Biochemist: The site on this target, an (S)-ureidoglycine aminohydrolase cupin domain-containing protein from Spirochaetota, mixes hydrophobic patches with many acidic side chains and some basic ones. How does a nanobody cover the greasy parts while accommodating those charges?

The target sequence is: MKNYSIDFESQKWIGSIPGLQFKEWIIEDKKVRLVEFSDSLNEEEWCQKGHLGYVLEGRAKVVFSQGIEVLFQAGDMICIPAGVKDQHKTEIKKGEKALILFFDSL

The starting nanobody is: QVQLQESGGGLVQAGGSLRLSCAVSGSDSIFVGMGWYRQAPGKQREFVASINVNGDANYRDSVKGRFTISRDNAKNTVYLQMNSLKPEDTAVYYCNAEDPYAVLGRGDYNYWGQGTQVTVSS

Co-folded model of the target and the binder:
Amino acid sequence: MKNYSIDFESQKWIGSIPGLQFKEWIIEDKKVRLVEFSDSLNEEEWCQKGHLGYVLEGRAKVVFSQGIEVLFQAGDMICIPAGVKDQHKTEIKKGEKALILFFDSL
Amino acid sequence: QVQLQESGGGLVQAGGSLRLSCAVSGSDSIFVGMGWYRQAPGKQREFVASINVNGDANYRDSVKGRFTISRDNAKNTVYLQMNSLKPEDTAVYYCNAEDPYAVLGRGDYNYWGQGTQVTVSS
């Protein structure tokens, strides 16, 4: 156990899909991810998972399949319920990035 | 289809060692994370160890120093070396592999094995 803190700066980025890289920590049944989104992000499928997050830097537009769009920016909390009703995709404006901290249960 | 196949479980006396393996078939993906979870009878599944694509490992506190996780990306296989086994380690051990597309919580890209029984007798 690392002194009650998570030192993300010492960790290397993990590339996921284009436009998404992350760092993570798993303790017991919690997963915490520091996620960077870039403008090359192109999600092929609607995401149906719930999200609890906090925008640290930049901004991200989240598009919901029912037509609503929400712009989350630094200082905003993200709380999206799981399920088809609230399925969504993230979009990043050309030339921008967003840094978001996500909290998940295993 | 993607399949995870665990092996290496069995019955061992306390203080003994076992090495679990989990091979992934049906995918050429390099998984962003691979790991082991366990479930004892009447308990919830709990995290044991994980290893990311860069080789960074995380461990449950109760196994740290006794268990070592490793992965072989060329074989798409993750291993768990379990030393100094205790009766409390008795459980079904499940392998997990996370595809890059699972990072946003896309559940059909987060794969689980069928489990292998580890029994530690005193």

Structural biologist: We can examine that through mutations, numbering each chain sequentially rather than by an antibody scheme. All structures and outcomes here are computed, and none has been confirmed by experiment.

Biochemist: Start with p.Asp108Lys in CDR3, where the aspartate sits near the target's like-charged Glu45.

Structural biologist: It is predicted to be tolerated, without benefit, so the starting design stays. Lysine finds no lasting partner, and binder Arg106 loses its salt bridge to target Glu43, perhaps offsetting any relief from repulsion.

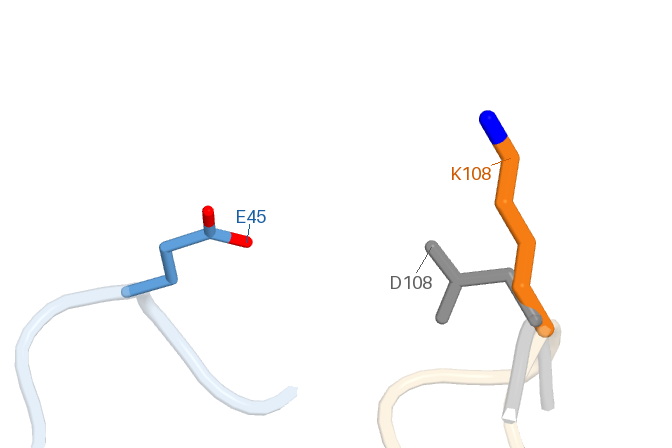
The p.Asp108Lys site near Glu45, with the old side chain gray, the new one orange and target residues blue. In every panel, a dashed line is a polar contact in that particular model; the text goes by what most predictions agree on, which may be fewer bonds.

Biochemist: What about p.Ala102Tyr? This CDR3 alanine only grazes the target's Arg33.

Structural biologist: The mutation is predicted to destabilize the complex severely and is dropped. No reliable pose emerges, so I can only suspect that the ring lacks room.

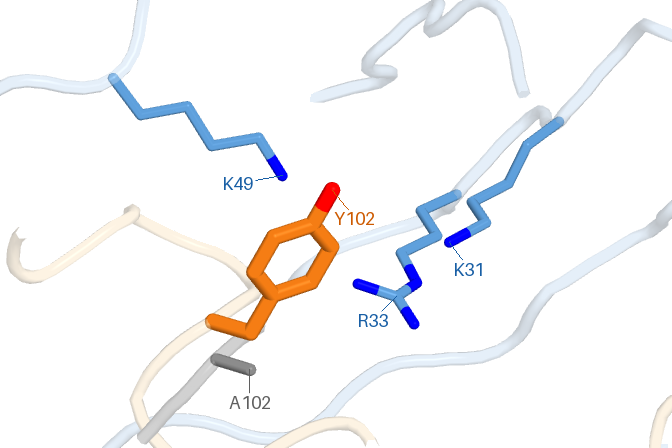
Position 102 with p.Ala102Tyr, beside target Lys31, Arg33 and Lys49.

Biochemist: Its neighbor, Val103, rests against target Ser16, Leu20, Phe22 and Arg33. What does p.Val103Ser do?

Structural biologist: It gives a far poorer predicted binder, so valine stays. The binding arrangement becomes uncertain. Serine plausibly gives up packing while being too short and uncharged to offer anything in return.

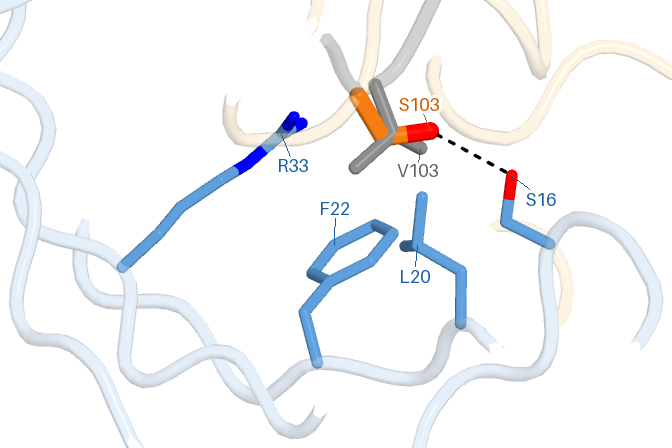
The p.Val103Ser mutation amid target Ser16, Leu20, Phe22 and Arg33.

Biochemist: In CDR2, Asn54 lightly brushes target Lys12, Trp13 and Ile14. How does p.Asn54Gln fare?

Structural biologist: It is predicted to impair binding and is set aside. Without a dependable pose the cause is unclear, though the longer amide may fit this loop poorly.

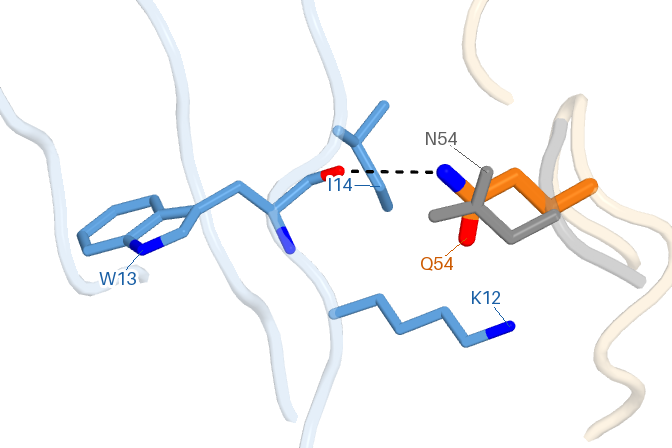
A view of p.Asn54Gln with target Lys12, Trp13 and Ile14.

Biochemist: Back in CDR3, Leu104 lies against target Leu20, Phe37 and Glu43. And p.Leu104His?

Structural biologist: Predicted binding is essentially unchanged, and leucine stays. Histidine packs against target Leu20, Phe37, Cys47 and His51, and hydrogen bonds to Glu43 and His51. The cost of burying a polar ring may cancel those gains.

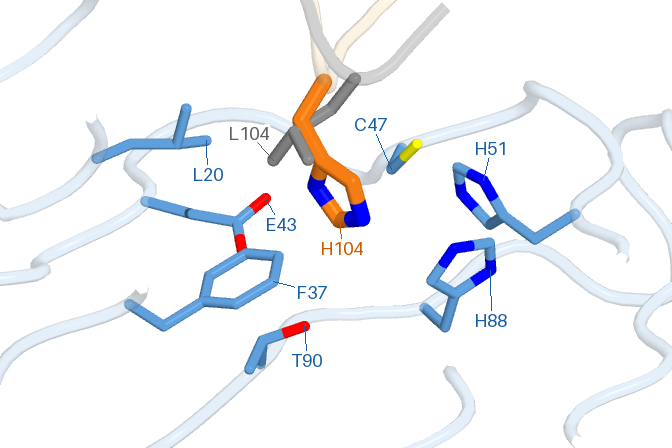
The p.Leu104His mutation among target Leu20, Phe37, Glu43, Cys47 and His51.

Biochemist: Suppose that same leucine changes through p.Leu104Phe.

Structural biologist: That is predicted to be tolerated, but is no improvement and is not kept. The ring meets target Leu20, Val35, Phe37, His51 and Phe102, while binder Arg106 loses its bridge to Glu43. Hydrophobic contact may simply be traded for polar contact.

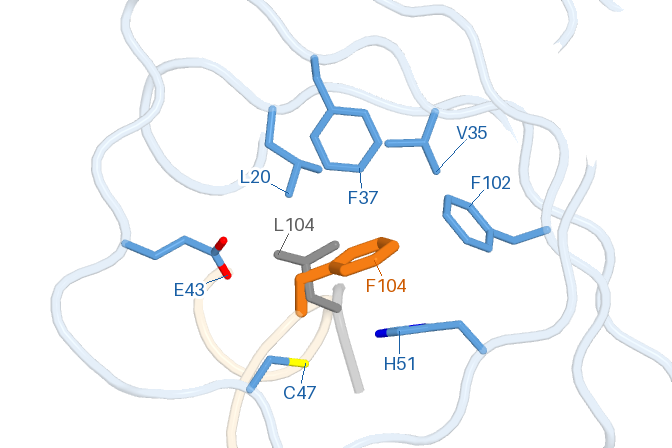
A view of p.Leu104Phe with target Leu20, Val35, Phe37, His51 and Phe102.

Biochemist: Consider p.Arg106Tyr with p.Gly107Glu, both in CDR3. The arginine bridges to target Glu43 and hydrogen bonds to the Glu45 backbone, while the glycine has no steady partner.

Structural biologist: Together they are predicted to stabilize the complex, giving the best design so far. Tyr106 hydrogen bonds to target Glu43 and the Glu45 backbone and lies against Glu45 and Cys47. Glu107 forms a salt bridge with target Lys49. Either could help, and this trial cannot separate them.

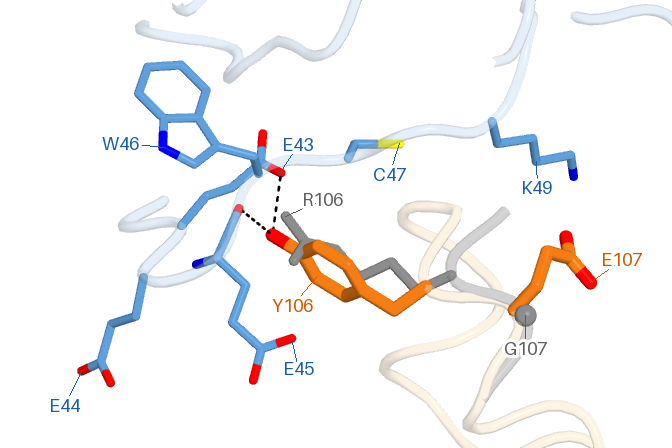
The p.Arg106Tyr and p.Gly107Glu pair beside target Glu43, Glu45, Cys47 and Lys49.

Biochemist: Binder Leu104 now touches target Ile17, Leu20 and Glu43. What does p.Leu104Phe do in this background?

Structural biologist: Here it is predicted to impair binding, so leucine remains. The ring reaches target Leu20, Phe37, His51 and Phe102, but binder Val103 loses contact with Arg33, and Tyr106 with Cys47. The bulk seems to displace its neighbors, so its cost may depend on the surrounding loop.

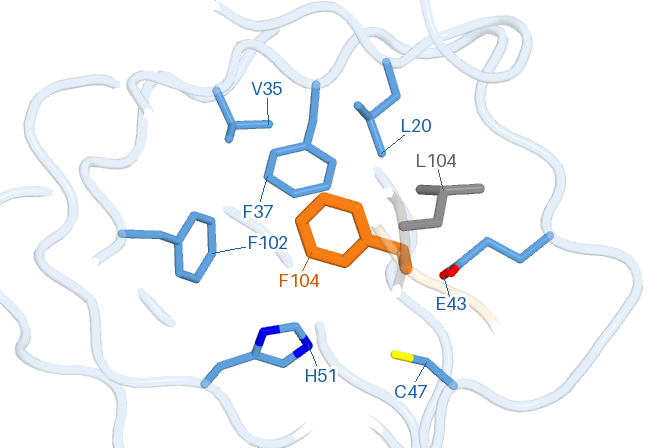
The p.Leu104Phe mutation near target Leu20, Phe37, Cys47, His51 and Phe102.

Biochemist: Take p.Tyr101Ala with p.Gly105Gln in CDR3. The tyrosine leans on target Ile17, and the glycine skims Cys47 and Lys49.

Structural biologist: The pair makes a poorer predicted binder and is discarded. Alanine hardly reaches Ile17, glutamine makes only glancing contacts, and binder Tyr106 loses its hydrogen bond to target Glu43. Lost packing or a disturbed loop could be responsible.

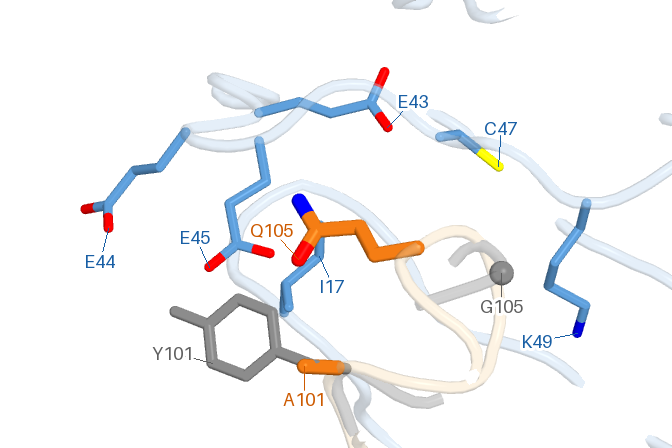
A view of p.Tyr101Ala and p.Gly105Gln with target Ile17, Glu43, Cys47 and Lys49.

Biochemist: What about p.Val32Thr with p.Tyr101Phe? The CDR1 valine contacts target Ile14 and Phe22, and the tyrosine still contacts Ile17.

Structural biologist: They are predicted to be highly damaging, and neither is kept. Both new residues retain those partners, though binder Phe47 loses a backbone hydrogen bond to target Asp29. The contacts do not explain so large a drop. A hydroxyl added against a greasy patch, or one removed from the tyrosine, might matter.

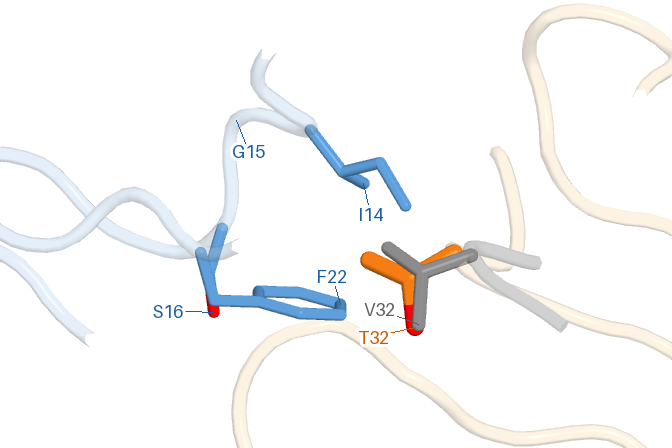
The p.Val32Thr mutation beside target Ile14 and Phe22.

Biochemist: Pro100 in CDR3 sits against target Ser16 and Ile17. How does p.Pro100His compare?

Structural biologist: It is predicted to destabilize the complex, so proline stays. Histidine keeps both contacts and adds a backbone hydrogen bond to Ser16, leaving the loss unexplained. Its size may be awkward here.

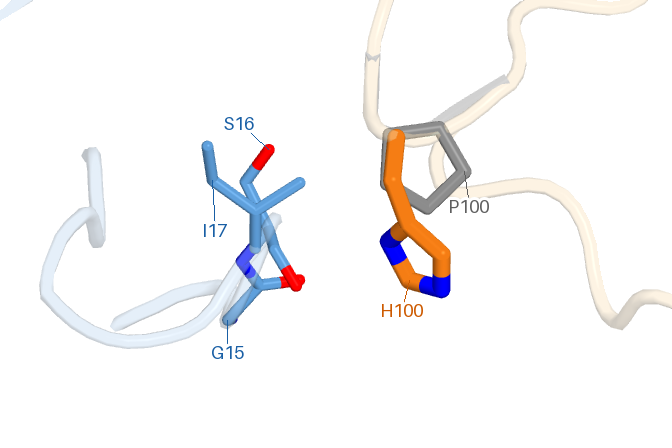
Position 100 with p.Pro100His, next to target Gly15, Ser16 and Ile17.

Biochemist: And p.Tyr106Asn, replacing the tyrosine that engages target Glu43, Glu45 and Cys47?

Structural biologist: It is predicted to be tolerated, with no gain, so tyrosine is retained. Asparagine hydrogen bonds to Glu45, and nearby contacts rearrange. The ring appears dispensable here, perhaps because a polar link to this acidic loop suffices.

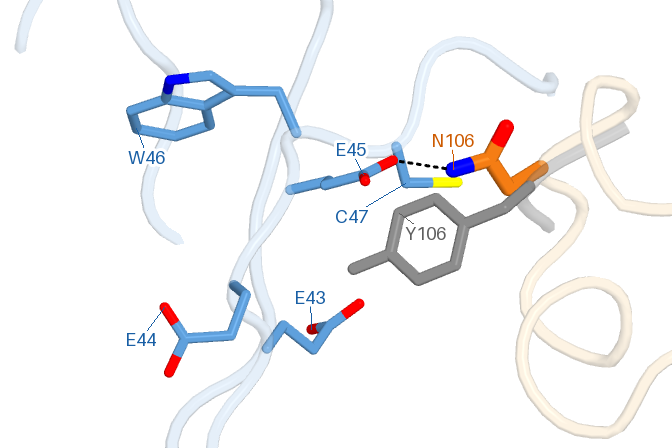
The p.Tyr106Asn mutation along target Glu43, Glu45 and Cys47.

Biochemist: Now p.Gly33Ser with p.Pro100Ala. The CDR1 glycine has no regular contact, and the proline touches target Ser16 and Ile17.

Structural biologist: This combination is predicted to be advantageous and becomes the best design so far. Ser33 just reaches target Glu24, and Ala100 keeps Ile17. Binder Asn54 gains contact with target Lys12, and Leu104 with Phe37. The loops may settle more comfortably, but neither mutation can be credited alone.

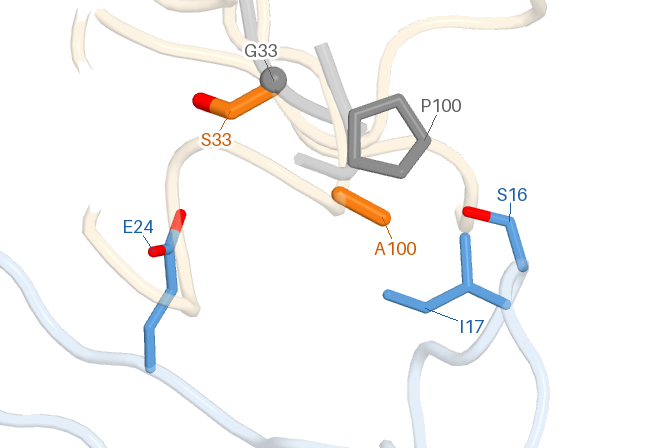
The p.Gly33Ser and p.Pro100Ala pair with target Ser16, Ile17 and Glu24.

Biochemist: Binder Val103 now contacts target Leu20, Phe22 and Arg33. What happens with p.Val103Glu?

Structural biologist: It is predicted to improve binding and is carried forward. Glutamate still packs against Phe22, and makes a salt bridge and a backbone hydrogen bond with Arg33, while binder Glu98 loses its bridge there. Unlike serine, it offers both a carbon stem for packing and a complementary charge, which apparently outweighs its proximity to target Glu24.

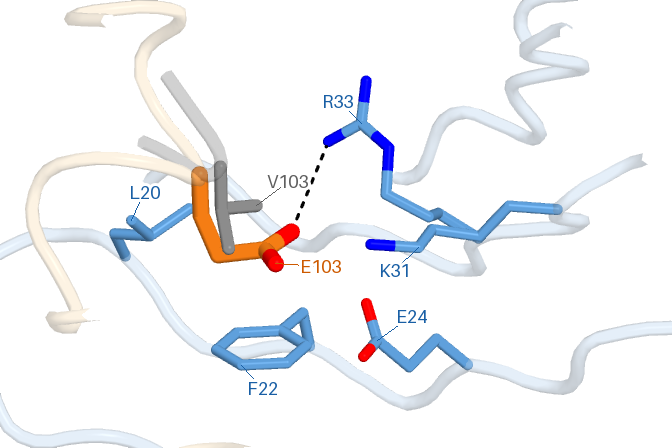
The p.Val103Glu mutation among target Leu20, Phe22, Glu24, Lys31 and Arg33.

Biochemist: Consider p.Asn54His with p.Gly105Pro. The asparagine rests on target Lys12, and the glycine lightly meets Cys47 and Lys49.

Structural biologist: The result is a much poorer predicted binder, which is dropped. It has no trustworthy pose. Proline could restrict a turn that needs glycine's freedom, or histidine could crowd CDR2.

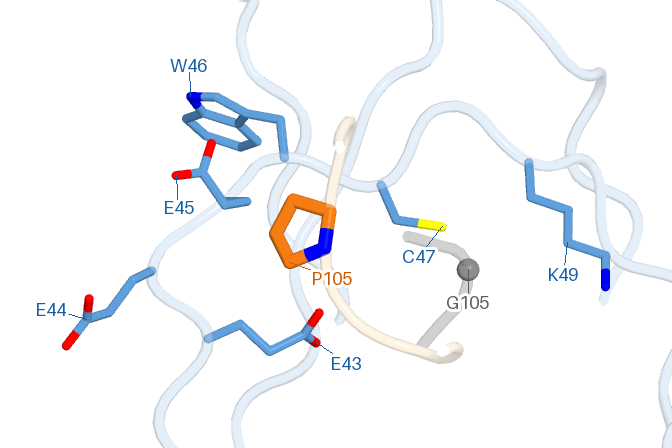
The p.Gly105Pro mutation laid onto the earlier design's pose, near target Glu45, Cys47 and Lys49.

Biochemist: What of p.Glu98Tyr with p.Tyr106Asn? The CDR3 glutamate bridges to target Lys31 and lies near Glu24, while the tyrosine engages Glu43, Glu45 and Cys47.

Structural biologist: They are predicted to impair binding heavily and are rejected. Tyr98 hydrogen bonds to target Glu24 and Lys31, and Asn106 to Glu45. Since Asn106 is tolerated in an earlier background, I suspect the lost salt bridge, although this trial does not isolate it.

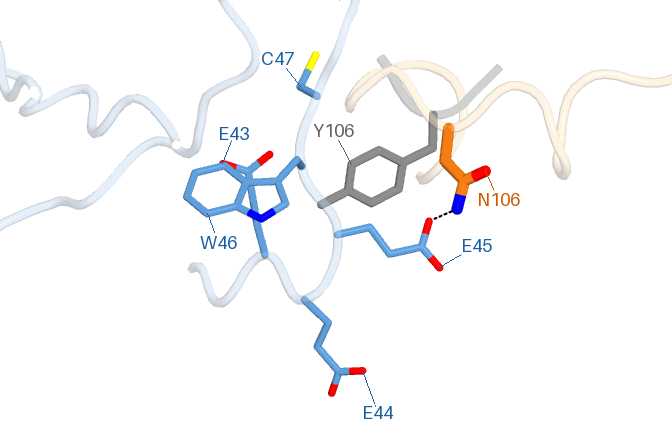
A view of p.Tyr106Asn beside target Glu43, Glu45 and Cys47.

Biochemist: How about p.Leu104Phe with p.Gly105Leu? The leucine contacts target Leu20 and Glu43, and the glycine still skims Cys47 and Lys49.

Structural biologist: That pair is predicted to be severely damaging, so both original residues stay. No convincing pose is found. Adjacent bulky side chains may overfill the space around CDR3.

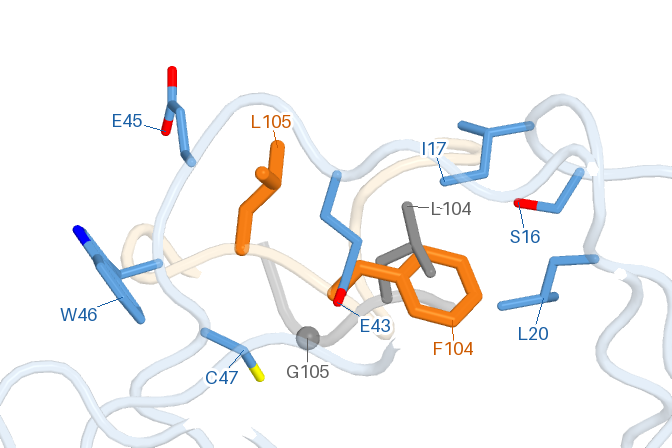
The p.Leu104Phe and p.Gly105Leu pair near target Ile17, Leu20, Glu43 and Cys47.

Biochemist: In CDR2, Asn58 touches target Trp25 and Ile26 and hydrogen bonds to the Ile26 backbone. What does p.Asn58Tyr do?

Structural biologist: It is predicted to stabilize the complex and is kept. Tyrosine lies against Trp25 and Ile26 and hydrogen bonds to the Glu24 backbone. Binder Asn52 gains a hydrogen bond to target Glu24, and Asn54 to the Lys12 backbone. A broad ring with a polar tip probably suits this exposed strand.

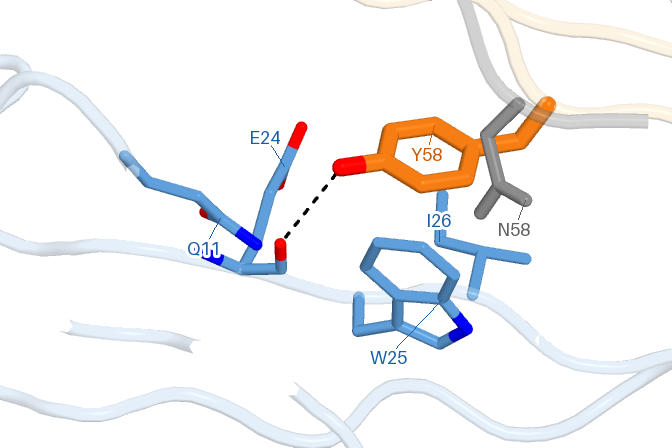
The p.Asn58Tyr mutation beside target Gln11, Glu24, Trp25 and Ile26.

Biochemist: Which design comes out best overall?

Structural biologist: This last one, a far better predicted binder than the start, with a confidently modelled interface. It carries p.Gly33Ser, p.Asn58Tyr, p.Pro100Ala, p.Val103Glu, p.Arg106Tyr and p.Gly107Glu, although the Glu107 salt bridge is not evident in its final pose.

Its sequence is: QVQLQESGGGLVQAGGSLRLSCAVSGSDSIFVSMGWYRQAPGKQREFVASINVNGDAYYRDSVKGRFTISRDNAKNTVYLQMNSLKPEDTAVYYCNAEDAYAELGYEDYNYWGQGTQVTVSS

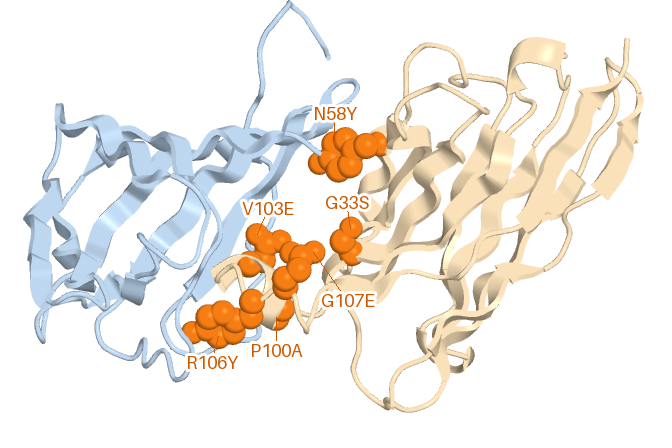
The whole final complex, with the target pale blue, the binder pale orange and side chains that differ from the start as orange spheres.

Biochemist: So what does this target want from a binder?

Structural biologist: The predictions favor acidic residues at binder positions 98 and 103, facing target Lys31 and Arg33, with enough length at 103 to pack against Phe22. They favor tyrosine at 58 along target Trp25 and Ile26, and a hydrogen bonding side chain at 106 by Glu43 and Glu45.

Modelled hydrophobic cover comes from binder Val32 on target Ile14 and Phe22, Tyr101 on Ile17, and Leu104 on Leu20. In the framework, Tyr37 and Phe47 cover target Leu106, and Arg60 pairs with target Glu28 and Asp29, though none of these framework positions is varied.

The predictions also favor keeping binder positions 54, 100 and 102 small, and probably glycine at 105, although that evidence comes only from paired mutations. They argue against serine at 103, and against enlarging 104 merely to collect more contacts.